A phenylalanine near the start of the chain sets its aromatic ring among the small, oily side chains of a helical surface, with a glutamate to one side and a lysine to another. This is our site on the RNA-binding protein KhpA from Verrucomicrobiae, and its prospective partner is a 74-residue minibinder. All the structures and binding outcomes here are computed predictions, not measurements.

Target sequence: MQAFLEFVVKELVDEPEAVSVTPAERGGLTVYEVRVARQDAGKIIGRRGGTIQAIRSVLQVGAAKAGRRCTVDLVEDDLVEDK

Starting binder: GYEIYEFEIEVDGERLTFRVELPASKKNRRAAKELQELLKEAAKRDEGVREMLKLFKENPRLFQAYVEEFVKSN

This is the structural model for those sequences.
């Protein structure tokens, strides 16, 4: 799912060169950490978090059949939590 | 060779049609059919899935990548 996430995020942002997607394991859950230019963060989150939730939703459809759990988080260097 | 799969999923009262190309195999045919059913059911219950299907319609390469990643995992 990493390649898919890279395609989606790069399509949504103004600075695709700043996009990175890094998998992180958390005890059977793979968290794809997404980093974008600061001005692009809102494009990934969307109104009321609707865009990032949409991405999470379609990832779960694909991951559940494989018996794996995965999700996506938008990560900032100053460790601000997203919801 | 390759086979073309057409997914048809109803979103908000509209039938959306998607095309994807996969290497011809029994595994890929079964996986593609299973994914279509999963998406049909998820689209009924999950607004996020419906929004992503609309994006896939506007960006067929994203749908192609999504399906390819699914069949690799299943």
């Amino acid at each position: 799912m990493q390649a898919f996430l890279e395609f989606v995020v790069k399509e949504l942002v103004d600075e695709p060169e700043a996009v990175s997607v890094t998998p992180a394991e958390r005890g059977g859950l793979t968290v794809y950490e997404v980093r974008v230019a600061r001005q692009d963060a809102g494009k990934i989150i969307g109104r009321r978090g609707g865009t990032i939730q949409a991405i999470r939703s379609v990832l779960q459809v694909g991951a559940a059949k494989a018996g794996r759990r995965c999700t996506v988080d938008l990560v900032e260097d100053d460790l601000v939590e997203d919801k | 060779g390759y086979e073309i799969y057409e997914f048809e999923i109803e979103v908000d009262g509209e039938r959306l049609t998607f095309r994807v190309e996969l290497p011809a195999s029994k595994k890929n045919r079964r996986a593609a059919k299973e994914l279509q059913e999963l998406l049909k059911e998820a689209a009924k219950r999950d607004e996020g899935v419906r929004e992503m299907l609309k994006l896939f319609k506007e960006n067929p390469r994203l749908f192609q990548a999504y399906v390819e990643e699914f069949v690799k995992s299943n």

That phenylalanine is the target's F4. The binder's F56 (helix 2) and Y66 (helix 3) rest against it and against target V58, while binder E34 (helix 1) forms a salt bridge with target K65. Each variant changes the incumbent, the best binder so far.

## Variant 1: L62M/Y66F/E69A

L62M/Y66F/E69A ranks about level with the starting design, which remains the incumbent. In helix 3, M62 covers target F7, V8 and E11 as leucine did. F66 keeps its ring in place but loses tyrosine's hydrogen bonds to the target backbone, and A69 gives up a hydrogen bond to target M1. These bonds appear dispensable here.

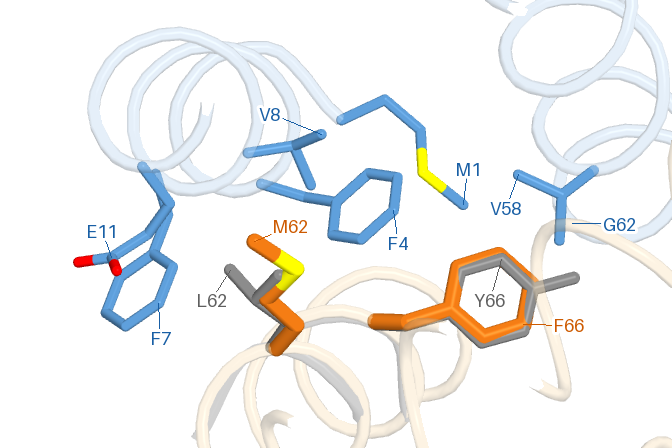
Y66F and L62M, with old side chains in gray, new ones in orange, and target residues including F4, F7 and V58 in blue. Only one of the repeated predictions is pictured each time, with dashes for its possible hydrogen bonds; some don't hold up in repeat predictions, and the text doesn't count them.

## Variant 2: E34Q/E51L/N74Q

E34Q/E51L/N74Q leaves predicted binding about the same and is not kept. Q34 still touches target K65 but has no charge for a salt bridge, and Q74, at the binder's tail, loses steady contact. L51 in helix 2 settles against target A54, perhaps offsetting those losses.

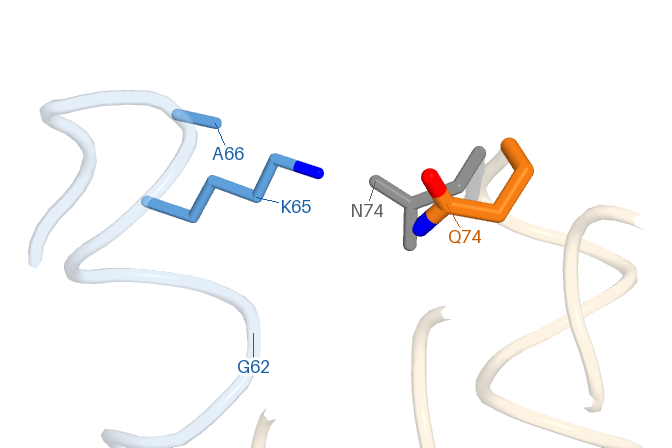
N74Q, shown with target G62, K65 and A66.

## Variant 3: E34R/D46E/G48S/E51Y

E34R/D46E/G48S/E51Y is expected to be a weaker binder. E46 keeps the loop's hydrogen bond to target S57, S48 adds another, and Y51 meets target A54. However, R34 loses contact with target K65, plausibly because like charges repel, and that may outweigh the gains.

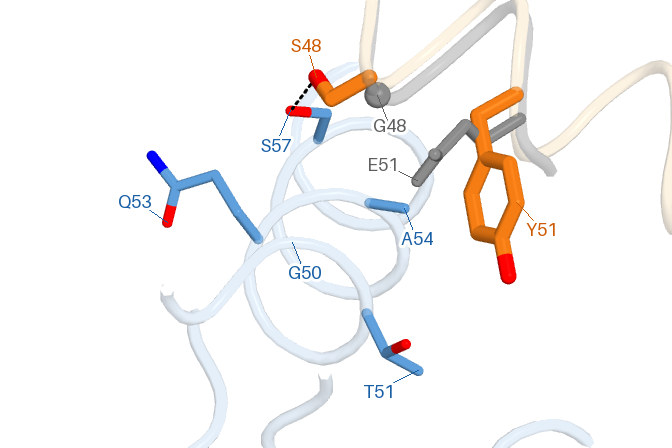
G48S and E51Y beside target Q53, A54 and S57.

## Variant 4: E34G/D46R/F56V

E34G/D46R/F56V is far less likely to bind, by the model. No reliable complex emerges, so only the old contacts offer clues. The changes remove an acid paired with target K65, an aspartate bonded to target S57 and a ring lying against target F4 and V58. Any of these losses could matter.

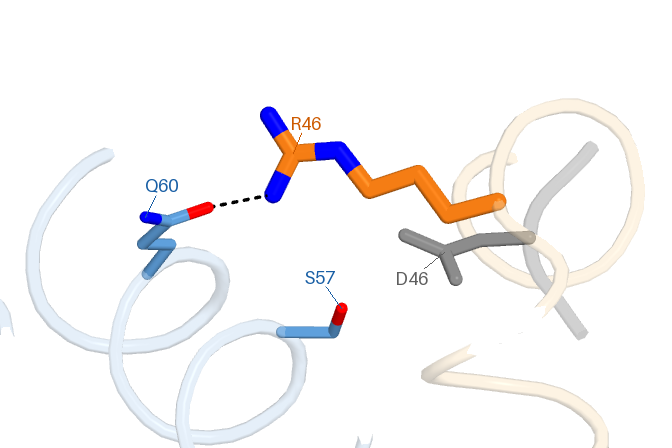
D46R with target S57 and Q60.

## Variant 5: M52A/N59R/S73E

M52A/N59R/S73E is predicted to bind more tightly and becomes the incumbent. In helix 2, A52 stays against target A54 and V58 but no longer reaches I55. The loop's N59 only grazed target E11, whereas the longer, positive R59 makes a salt bridge and a backbone hydrogen bond with it. E73 adds a hydrogen bond to the backbone of target M1. The new polar contacts, the smaller side chain or both may help.

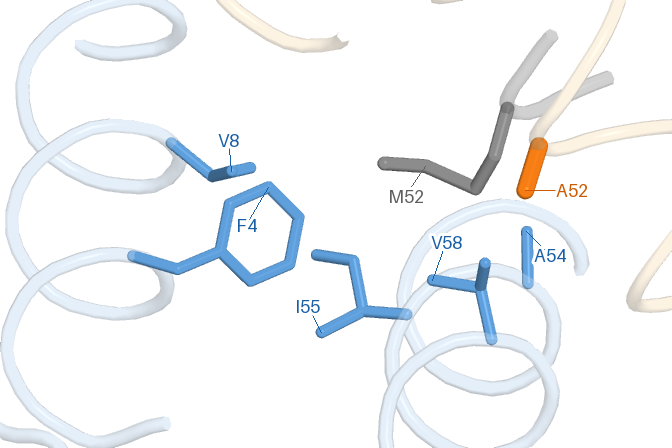
M52A facing target A54, I55 and V58.

## Variant 6: F56M/Y66K/E69R

F56M/Y66K/E69R ranks far worse, and the binder cannot be placed with confidence. The rings that covered target F4 and V58 are gone, and lysine would bring a charge into that oily patch. Arginine also seems a poor replacement for an acid beside the target's amino terminus.

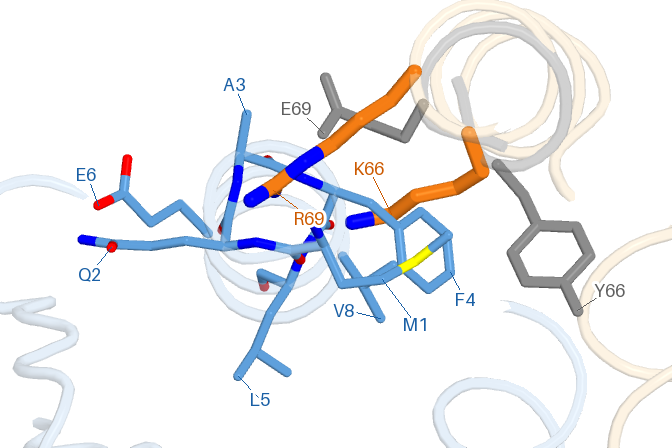
Y66K and E69R laid onto the earlier design's pose, near target M1, A3 and F4.

## Variant 7: A52S/F56N/R61E/N74L

A52S/F56N/R61E/N74L is predicted to weaken binding greatly, leaving the complex uncertain. Polar side chains replace nonpolar ones against target F4, A54 and V58, where burying them is probably costly. R61E also turns a salt bridge from helix 3 to target E11 into a likely repulsion.

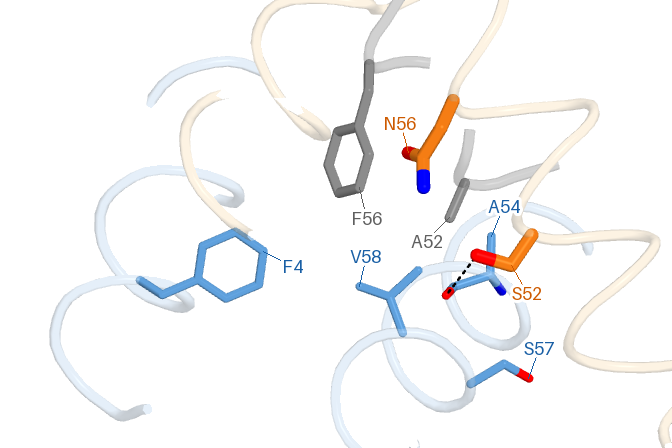
A52S and F56N with target F4, A54 and V58.

## Variant 8: G48A/A52R/L55V/F70L

With G48A/A52R/L55V/F70L, the design is expected to be a much weaker binder. There is no dependable structure to inspect, but a long, charged arginine may not fit where A52 met target A54 and V58. The variant also removes the F70 ring from target G62 and K65.

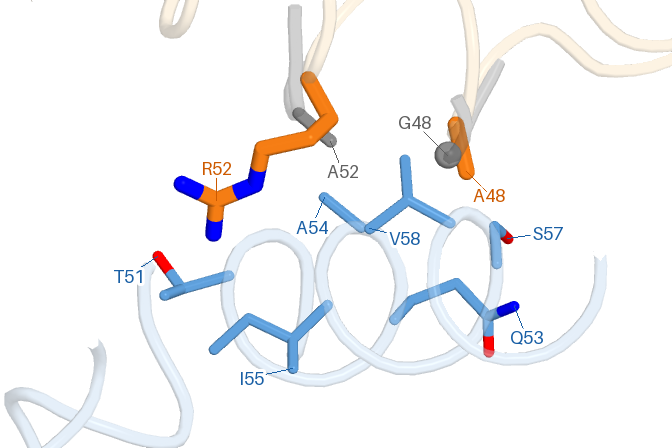
A52R and G48A with target Q53, A54, S57 and V58.

## Variant 9: E51L/L62M/F70V

E51L/L62M/F70V ranks better and is carried forward. L51 lies against target G50, the flexible M62 extends its reach to target L12, and V70 trades target G62 for M1 while keeping K65. Binder L35 and L38 now meet that lysine too. E51L and L62M each appeared in a neutral variant, so the gain may come from F70V, the combination or the changed background.

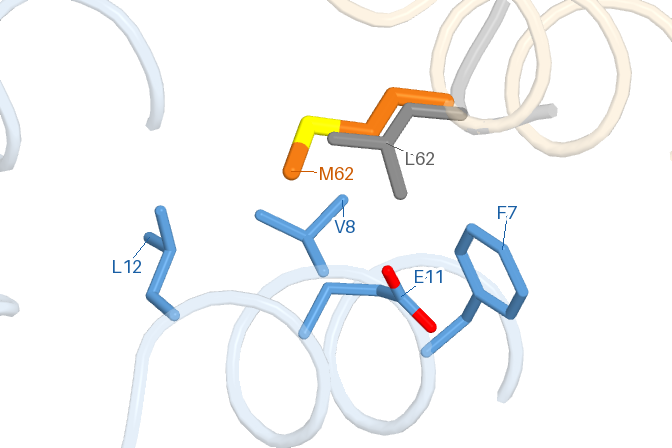
L62M among target F7, V8, E11 and L12.

## Variant 10: D46Y/G48M/A52M

D46Y/G48M/A52M is predicted to bind far more weakly. M48 spreads over target G50, Q53 and A54, and M52 regains target I55, but Y46 loses aspartate's hydrogen bond to target S57. Binder Y66 and E73 also lose some packing, suggesting that added bulk along helix 2 disturbs how helix 3 sits.

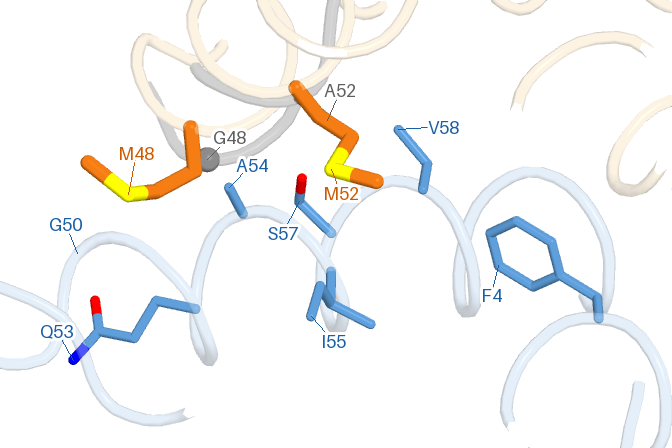
A52M and G48M opposite target G50, Q53, A54 and I55.

## Variant 11: D46H/G48H/Y66M

The model finds D46H/G48H/Y66M much less likely to bind and gives no trustworthy arrangement. Methionine replaces the ring that spanned target M1, F4, V58 and G62, while the histidines may crowd the surface around target S57. Their effects cannot be separated.

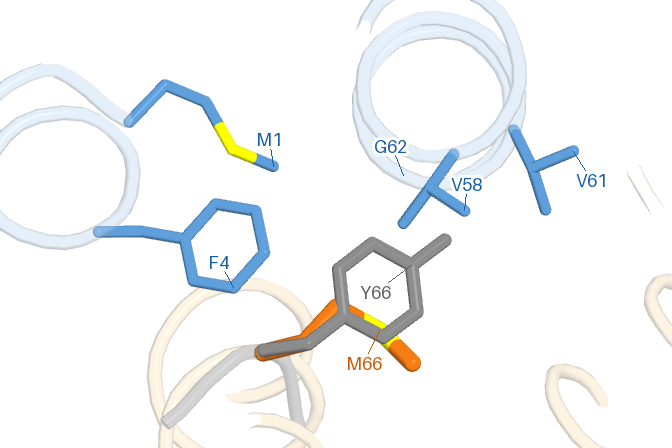
Y66M with target M1, F4, V58 and G62.

## Variant 12: L38K/L51V/E73R

L38K/L51V/E73R ranks worse than the incumbent. K38 only brushes target K65, where leucine packed, and R73 loses the hydrogen bond to target M1. V51 shifts from target G50 to A54. Both new positive charges sit near positive groups, the lysine and the amino terminus, so repulsion is a reasonable guess.

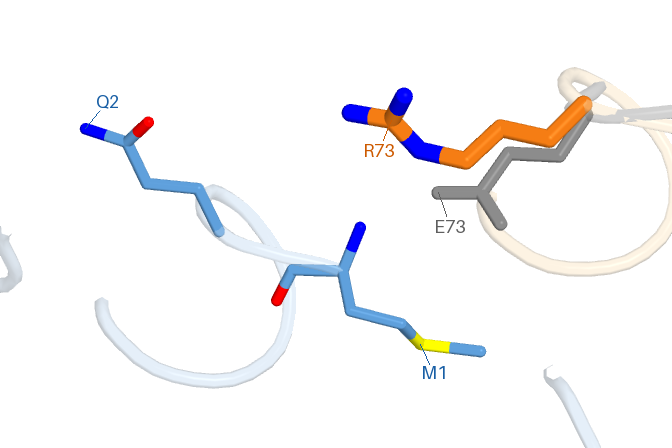
E73R near target M1 and Q2.

## Variant 13: A31L/L38E/L55M/Y66F

A31L/L38E/L55M/Y66F is predicted to strengthen binding and takes over as the incumbent. E38 keeps helix 1 against target K65 and adds a salt bridge. F66 preserves the ring's contacts without the hydroxyl's hydrogen bonds, while L31 and M55 only skim the target. The new charge pair is an appealing explanation, though no variant isolates it.

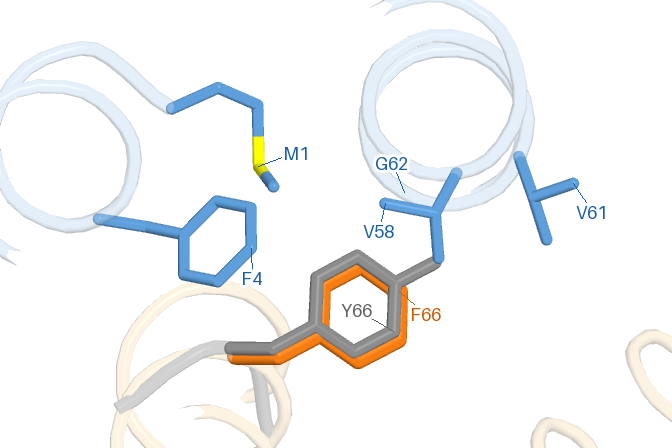
Y66F against target M1, F4, V58 and G62.

## Variant 14: E38D/L39M/E69N/E73K

E38D/L39M/E69N/E73K is predicted to bind more weakly. D38 retains the salt bridge to target K65 but not the packing, and M39 gains contact with target V58 and V61. N69 and K73 both lose their hydrogen bonds to target M1, again suggesting that this end of the target prefers acids.

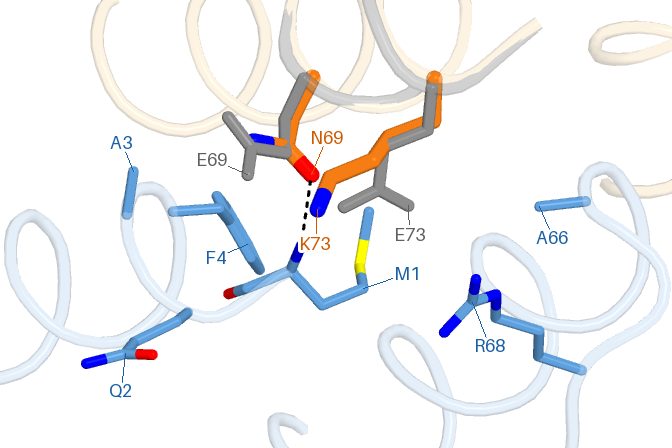
E69N and E73K with target M1, A3, F4 and A66.

## Variant 15: E38L/L51E/E69D/V70F

E38L/L51E/E69D/V70F is less likely to bind, by the model. D69 hydrogen bonds to the backbone of target M1, A3 and F4, as suits an acid at the start of a helix. The other changes restore starting residues, giving up a salt bridge to target K65 and packing against target G50 and M1, which probably costs more than D69 offers.

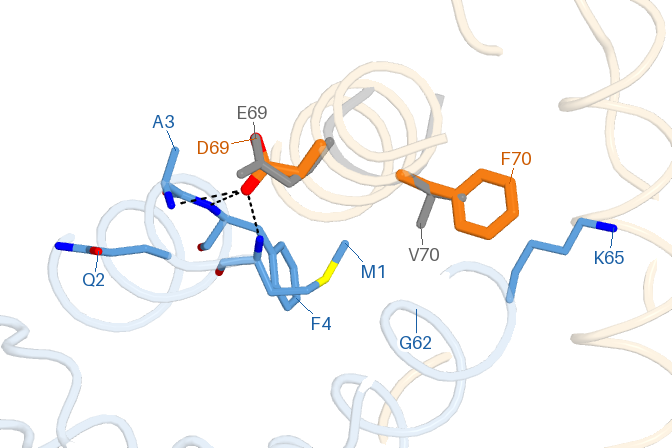
E69D and V70F beside target M1, F4, G62 and K65.

## Variant 16: G48A/F66L/E69Q

G48A/F66L/E69Q is expected to be a far weaker binder. Where F66 spanned target M1, F4, V58 and G62, L66 reaches only F4. A48 touches target Q53, and Q69 hydrogen bonds to the backbone of target F4 instead of M1. The lost ring is the clearest suspect, although the other changes may contribute.

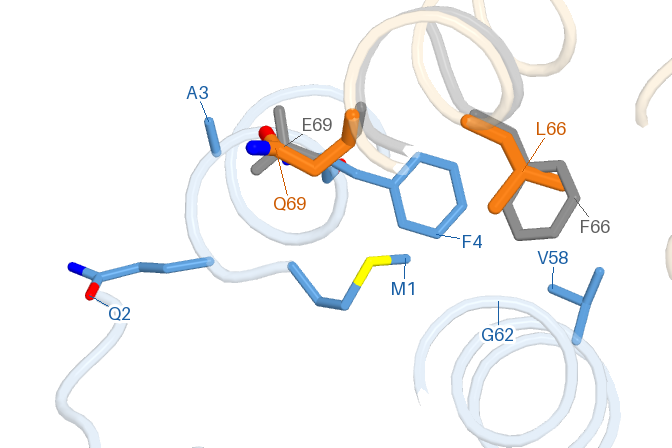
E69Q and F66L with target M1, F4, V58 and G62.

## Variant 17: L31W/F56Y/R61V

L31W/F56Y/R61V ranks far worse, with no convincing placement on the target. Tyrosine would push a hydroxyl into the oily contact with target F4 and V58, and valine may be too short to reach target F7 as R61 did. The bulky W31 could also interfere.

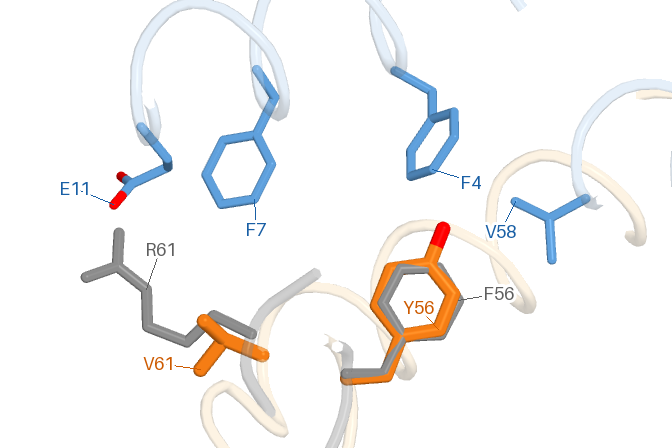
F56Y and R61V with target F4, F7, E11 and V58.

## What the target wants

The best design is variant 13, which also carries the changes from variants 5 and 9. It ranks far better than the start, and its interface is predicted with confidence.

Final binder: GYEIYEFEIEVDGERLTFRVELPASKKNRRLAKELQEELKEAAKRDEGVRLALKMFKERPRMFQAFVEEVVKEN

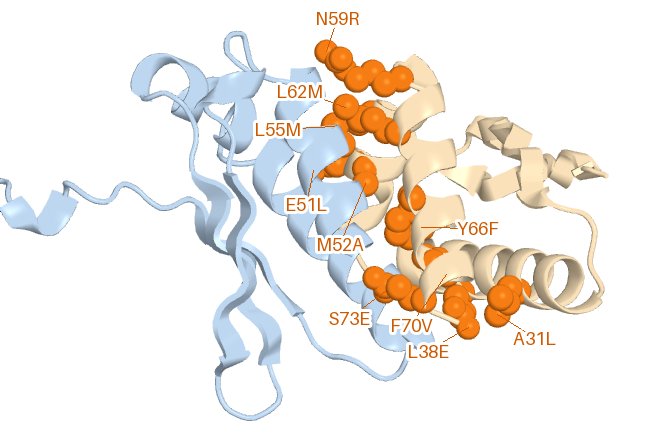
The final complex, with the target in pale blue, the binder in pale orange and side chains that differ from the start as orange spheres.

Because the changes came in groups, preferences at single positions are inferences. The predictions favor an aromatic center over target F4 and V58, with phenylalanine at binder position 56 and phenylalanine or tyrosine at 66. Every variant that departs from this ranks far worse. Around that center they favor nonpolar side chains: a small alanine at 52, leucine at 51, methionine or leucine at 62, and valine at 70.

At the rim, the predictions favor matching polar partners: glutamate at binder position 38 for target K65, arginine at 59 near target E11, aspartate at 46 for target S57, and glutamates at 69 and 73 for the target's amino terminus, though alanine at 69 is tolerated in one variant. They disfavor replacing the binder's G48, putting polar groups at 52 or 56, and pointing positive charges toward target K65 or M1.